Designing a minibinder against an Olivibacter sigma-70 factor

The binder covers a mostly helical surface of the RNA polymerase sigma-70 factor from Olivibacter, where aromatic and aliphatic side chains lie among charged ones. The binder has 64 residues, arranged as two helices with flanking and connecting loops.

Target sequence: MKARPTDEFSVDRFRKGDESAFDYLFRQLYGPLCTFAEGIIGDEYIAEELAQAAFIKLWKKRSGFVSLLKIKAFLYIVIKNDAFNHLKREKSRLKIEQQLSQKLPFSEQDITDRIIYTEMMLILDRAISDLPERCKKVIELSYHNEKSSKEIAEAMGVSVSTVDNQRARGIQLLKKSLAKVGLLSFLPILLA

Starting binder: MARIDTEGLSPELARLAETLNEGYPELNRLAEDDEDTAPDNKMSSEQVKEYVRRLRENYYRYGR

Modelled complex:
Amino acid sequence: MKARPTDEFSVDRFRKGDESAFDYLFRQLYGPLCTFAEGIIGDEYIAEELAQAAFIKLWKKRSGFVSLLKIKAFLYIVIKNDAFNHLKREKSRLKIEQQLSQKLPFSEQDITDRIIYTEMMLILDRAISDLPERCKKVIELSYHNEKSSKEIAEAMGVSVSTVDNQRARGIQLLKKSLAKVGLLSFLPILLA
Amino acid sequence: MARIDTEGLSPELARLAETLNEGYPELNRLAEDDEDTAPDNKMSSEQVKEYVRRLRENYYRYGR
Repeated sequence: MKARPTDEFSVDRFRKGDESAFDYLFRQLYGPLCTFAEGIIGDEYIAEELAQAAFIKLWKKRSGFVSLLKIKAFLYIVIKNDAFNHLKREKSRLKIEQQLSQKLPFSEQDITDRIIYTEMMLILDRAISDLPERCKKVIELSYHNEKSSKEIAEAMGVSVSTVDNQRARGIQLLKKSLAKVGLLSFLPILLA
Repeated sequence: MARIDTEGLSPELARLAETLNEGYPELNRLAEDDEDTAPDNKMSSEQVKEYVRRLRENYYRYGR
């Protein structure tokens, strides 16, 4: 578990317009929100604009929030709404089918599942970032870049057996990290 | 995206799921409302846009 992600955050200071509290929220949440938006819209640049716009709206409505969980939920919902509106405008205006998804999640439960998946991936990414460097590199090349042990060994200048050993160690360390936060059973899905 | 079984979620993720499910209509109304409801005048609309744009620039400069 990340060491107390709300340790320095005060909802009361945020509500009163404290810029340090807002800066903290941005640094913690902007990346995951971009990932969520990109999963809907299929465009990295548009996803970044949607996340930025959501924070602008959050600032303007700051006095109405009493918890970090409500702030998170709000940001995700703003992005979802704006992403769907963007897709509807593009479909209506140009009749362009190439980049528009036919399988967008439209039910409340589908959106909740996608949001939860985004948060789980954030936890996994932090656990990976905490791995010893060789383990981290092998895990990233294996699962984010889909490289074989031979390809990884060549890229890193080590033997294939070293790669295999580092991967096994990395997986065991990830299992320990995820077990601490109750996500061990999700590891196969999250690495898939 | 594969369906996620929420029965096994950590307490923090379970609380987020509950917040979304129980508060969705209210949150959705807030998300669709463009009105600035903060009672103070700390920043104009243009100042907020510039402020957030700078946070985004710094994120990519220092926090990527």

Nothing here is measured: all structures and changes in binding are computed predictions. Mutations are always in the binder, and each variant is compared with the baseline, the best design so far.

1. What does R15E+L20H+E35D do, with two mutations in the first helix and one in the connecting loop? Result: Predicted affinity is about the same, so the baseline stays. The binder's L20 lies against target A73, I77 and I115, whereas histidine keeps I115 and hydrogen-bonds to target K80, E108 and T112. The other two positions loosen from target L69 and K61, so gains and losses may cancel.

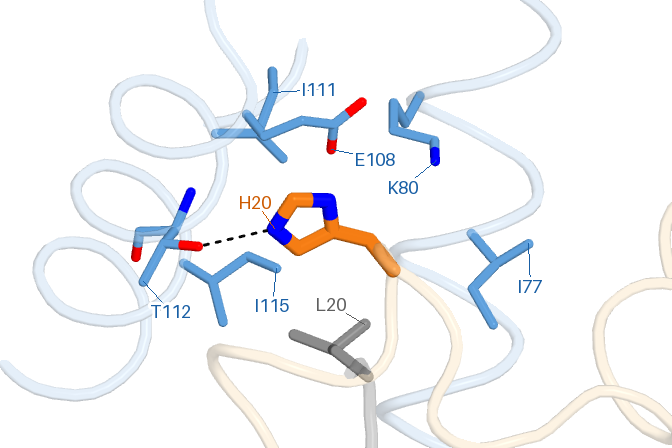
L20H near target I77, K80, E108, T112 and I115, with the old side chain gray, the new one orange and target residues blue. Dashes in these pictures mark polar contacts in a single prediction; the description keeps to bonds found in a majority of the models.

2. How does A31Q+V48Y+Y51N, spanning both helices, fare? Result: Predicted affinity is far lower, and the variant is dropped. It cannot be placed reliably on the target. In the baseline, binder A31 touches target V78, V48 meets target I56 and W59, and Y51 rests on target F22. Crowding by the larger glutamine or tyrosine is plausible, but the cause is not isolated.

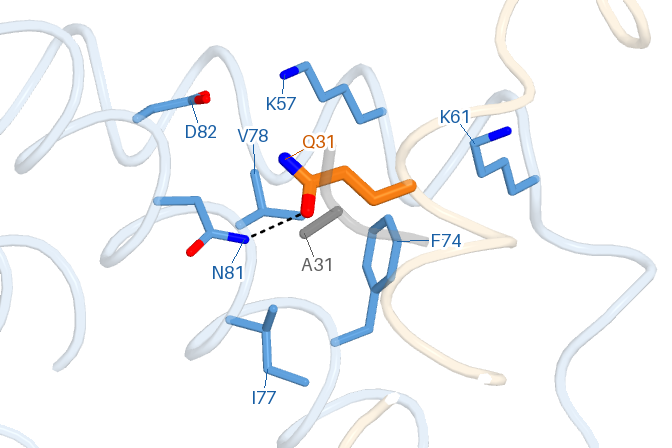
A31Q among target K57, F74, I77 and V78.

3. What about E12A+A31G+D40A, which trims three side chains? Result: This is expected to hurt badly and is discarded. No dependable binding arrangement emerges. Binder E12 only grazes the target, but A31 touches target V78 and D40 forms a salt bridge with target R62. Glycine may also destabilize the first helix.

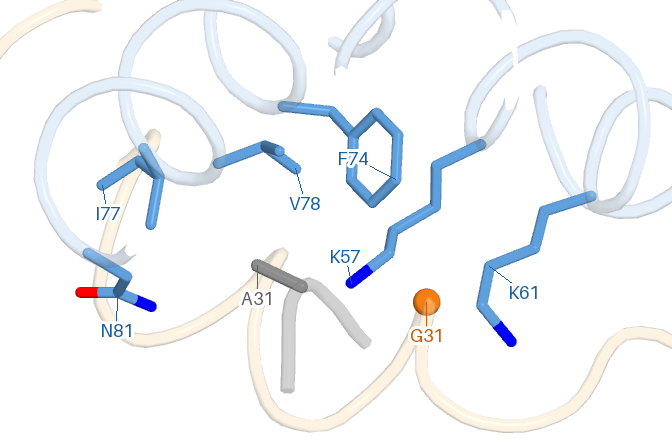
A31G near target K57, F74 and V78.

4. What follows from L16K+D36S+V52T, one mutation in each helix and one between them? Result: Predicted affinity falls sharply, and the baseline is unchanged. The variant's position on the target is uncertain. Binder L16 normally meets target L69 and I116, V52 meets target F22 and I56, and D36 touches target K60. Putting a charge and a hydroxyl into those hydrophobic sites probably costs more than the loop mutation.

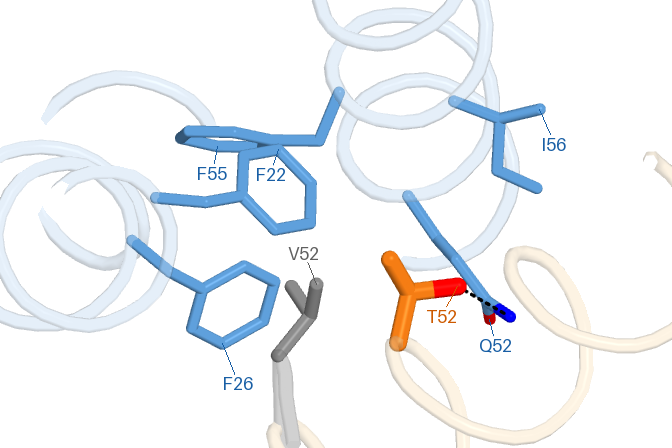
V52T among target F22, Q52, F55 and I56.

5. What happens with R56A alone, in the second helix? Result: It is expected to help and becomes the baseline. The binder's arginine forms salt bridges with target E48 and E49 and hydrogen bonds with target Y30 and Q52. Alanine simply nestles against the latter two. The lost bonds do not explain the gain; perhaps a compact, helix-favoring residue seats better here.

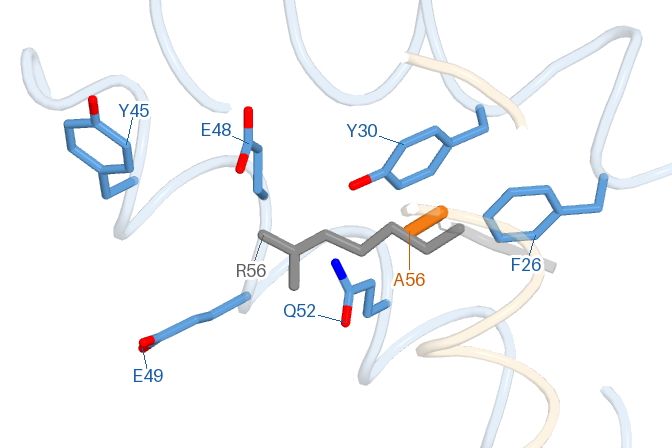
R56A near target Y30, E48, E49 and Q52.

6. How does the first helix take L16F+G23S+N28Q? Result: Predicted affinity is higher, and all three mutations are carried forward. Binder F16 keeps the leucine's contacts with target L69 and E119 and adds K72, A73, Y76 and I115, suggesting room for an aromatic ring. Binder S23 only brushes target K70, and Q28 retains the hydrogen bond to target N81. The ring is a plausible contributor, though it is not tested alone.

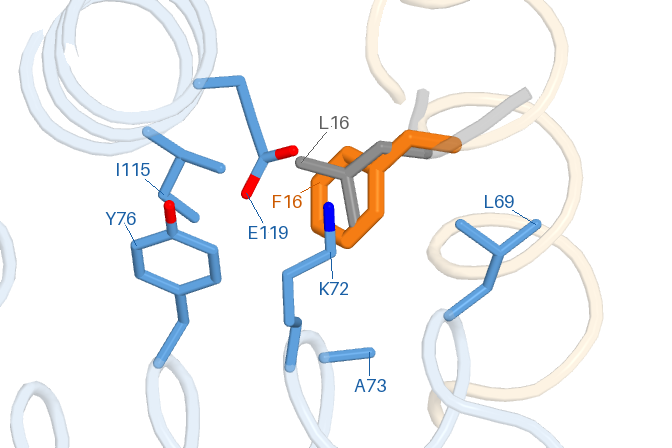
L16F among target L69, K72, A73, Y76, I115 and E119.

7. What does reversing a first-helix charge with R15E do by itself? Result: Predicted affinity barely moves, so the arginine stays. Glutamate leans on target L69, which the arginine only skims in this baseline. Neither forms a salt bridge, which may be why the charge matters little.

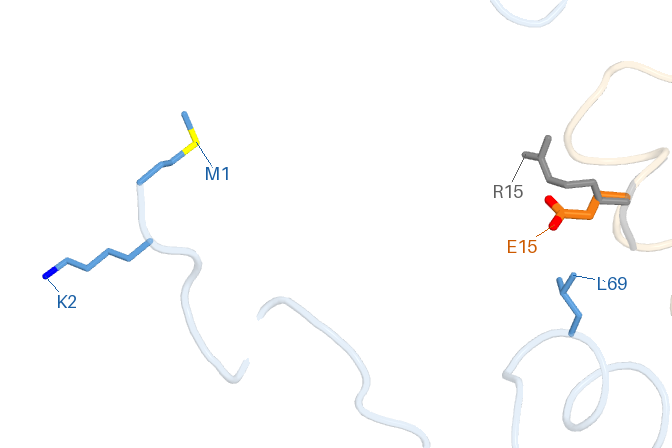
R15E beside target M1, K2 and L69.

8. How does I4F+E26K+L55G, in the opening loop and both helices, compare? Result: The combination is expected to hurt and is set aside. Binder F4 adds target I115 to the isoleucine's contacts, but K26 loses the salt bridge to target K70, and G55 gives up most of the leucine's contact with target D23 and F26. These losses probably outweigh the added packing.

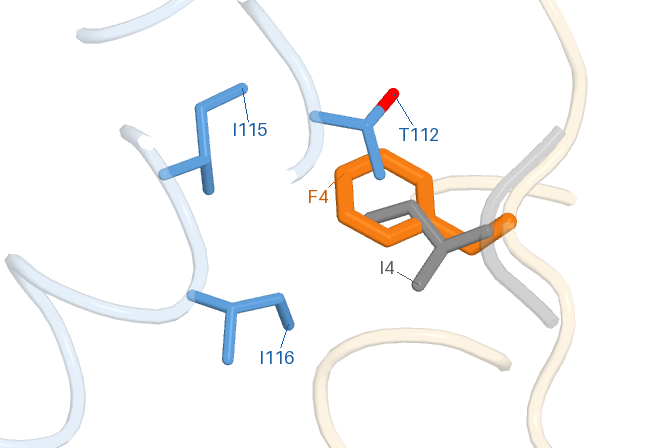
I4F against target T112, I115 and I116.

9. What comes of Y24R+L27S in the first helix, together with L55M in the second? Result: Predicted affinity is much lower, and the variant is rejected. The binder shifts on the target. Its R24 loses the tyrosine's hold on target I77 and K80, while S27 leaves target A73, F74 and I77 for T118. Binder M55 still meets target F26, so lost hydrophobic packing along the first helix is the likelier cause.

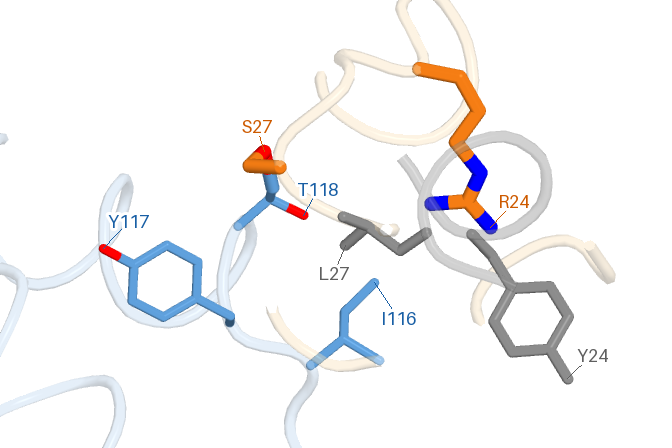
L27S and Y24R, with target I116, Y117 and T118.

10. What is the effect of E12L+L30I+A56N, across both helices? Result: Predicted affinity is lower, so the baseline holds. Binder L12 still touches target I123 but loses the glutamate's salt bridge to target R126, and I30 no longer reaches target F65. Binder N56 gains a hydrogen bond to target Y30, yet the combination fares worse; the responsibility cannot be divided among the three.

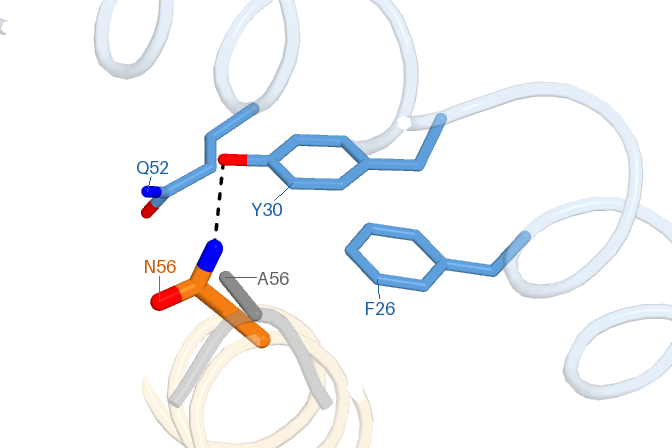
A56N beside target F26, Y30 and Q52.

11. Does lengthening a connecting-loop side chain with D33E matter? Result: It is expected to make little difference and is not kept. The binder's backbone still hydrogen-bonds to target K61, but the aspartate's salt bridge to that lysine disappears. Such a bridge may be worth little if it is exposed to water.

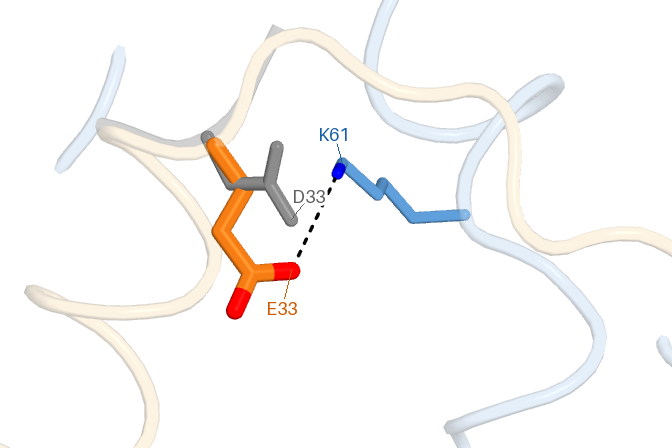
D33E beside target K61.

12. What if K49I removes a charge from the second helix? Result: Predicted affinity holds steady, and the lysine remains. Both side chains lie against target I56, so the hydrocarbon stem of lysine may already supply what isoleucine offers.

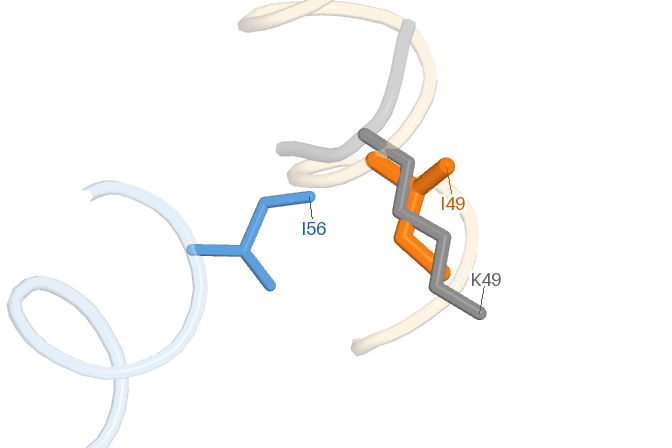
K49I against target I56.

13. How does L30Q+V48M+Y51K, in both helices, turn out? Result: No clear change in affinity is predicted, and the baseline stands. Binder Q30 keeps target F74 but lets go of K61 and F65, while M48 reaches target F22 as well as W59. Binder K51 trades the tyrosine's contact with target F22 for salt bridges to E19 and D23. The exchanges may balance.

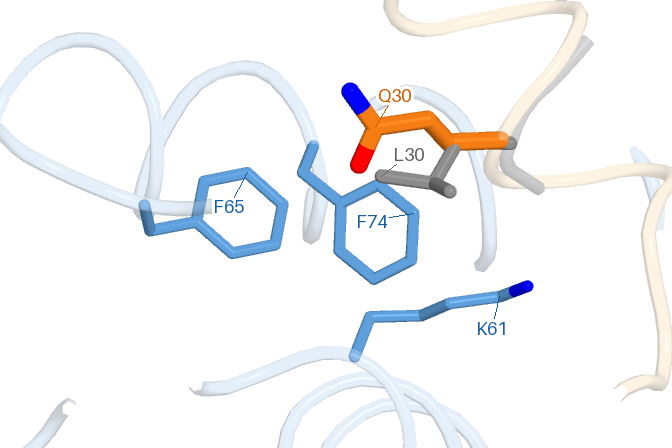
L30Q near target K61, F65 and F74.

14. What does Y60R do toward the end of the second helix? Result: It is expected to be neutral and is not adopted. The binder's tyrosine has no lasting contact in this baseline, whereas arginine forms a salt bridge with target E48. As at binder position 56, pairing with this glutamate brings no evident advantage.

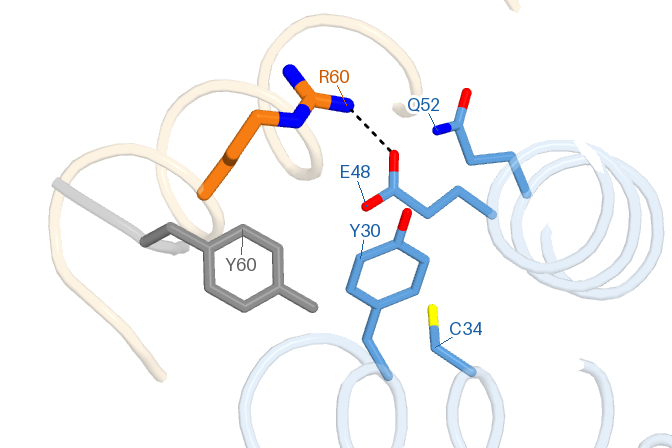
Y60R near target Y30, E48 and Q52.

15. How does the connecting loop respond to E35D+A38V+K42I? Result: Predicted affinity stays level, leaving the baseline in place. Binder D35 and V38 lose backbone hydrogen bonds to target K61 and K60, respectively, while I42 touches target G17 and W59 as the lysine does. New second-helix contacts with target F55 and I56 may compensate.

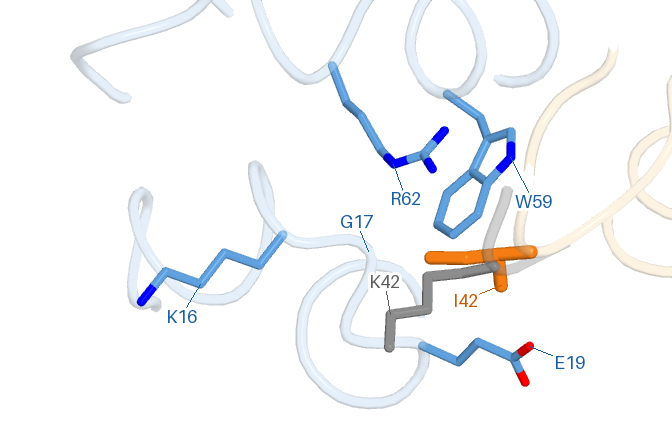
K42I near target G17, W59 and R62.

16. What about M1F, at the binder's N-terminus? Result: It is expected neither to help nor to hurt, and methionine stays. The methionine lies against target K80, I111, T112 and I115, while phenylalanine only grazes target E108 and T112. Binder Y60 gains contacts with target Y30 and E48, but the contacts do not clearly explain the tie.

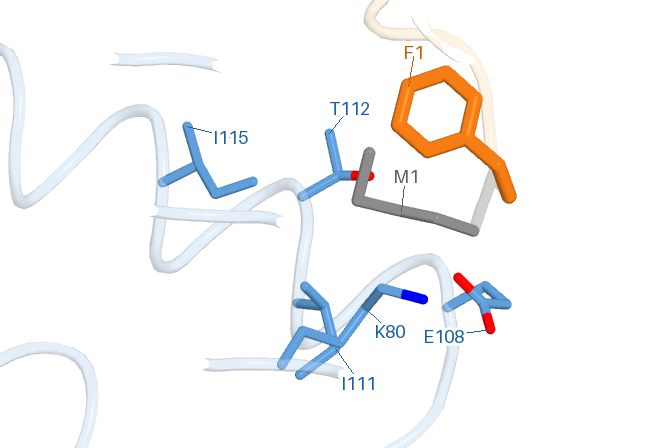
M1F near target K80, E108, I111, T112 and I115.

17. What does E12I+Y24K+Q28I do to the first helix? Result: Predicted affinity drops steeply, and the variant is discarded. Binder I12 leaves target I123 and R126 for a hydrophobic patch around I128 and I139. Binder K24 and I28 scarcely reach target I77, and the hydrogen bonds to target K80 and N81 vanish. The helix appears to have lost its seating.

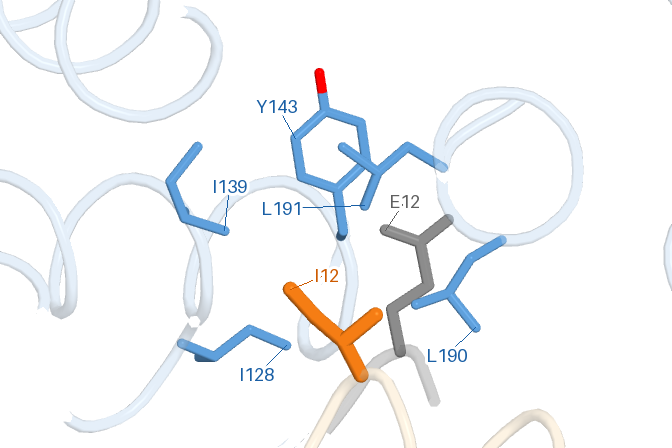
E12I near target I128, I139, L190 and L191.

The best design overall is variant 6, which carries L16F+G23S+N28Q+R56A. Its predicted affinity is far higher than the starting binder's, and its interface is modelled with confidence.

Final binder: MARIDTEGLSPELARFAETLNESYPELQRLAEDDEDTAPDNKMSSEQVKEYVRRLAENYYRYGR

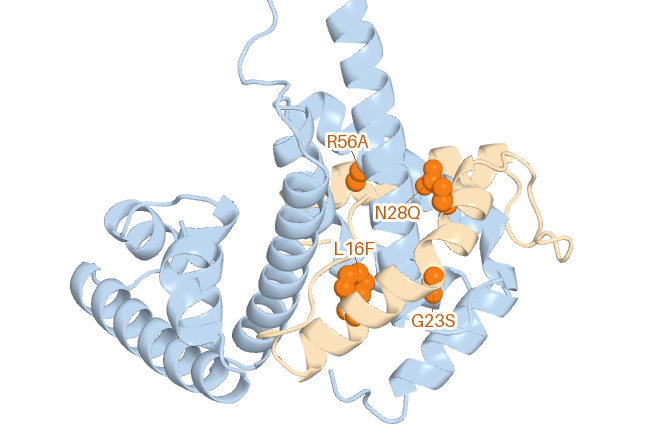
The final complex, with the target pale blue, the binder pale orange and the mutated side chains as orange spheres.

The predictions favor a first helix with large hydrophobic side chains: binder F16 by target L69 and Y76, and Y24 and L27 over target A73, F74 and I77. Around these, they favor binder E12 facing target R126, an amide at 28 facing target N81, and alanine at 31. On the second helix, they favor hydrophobic residues at 52 and 55 against target F22, F26 and I56, and a small alanine at 56 beside target Y30 and Q52. Only that alanine's benefit is isolated; the other preferences are inferred from combined mutations.

Binder positions 1, 15, 33, 49 and 60 each tolerate the substitution tried, and extra salt bridges bring no predicted gain in themselves. The predictions argue against lysine at 16, basic residues at 24, polar residues at 27 or 52, glycine at 31 or 55, and glutamine at 31, although each is seen only alongside other mutations.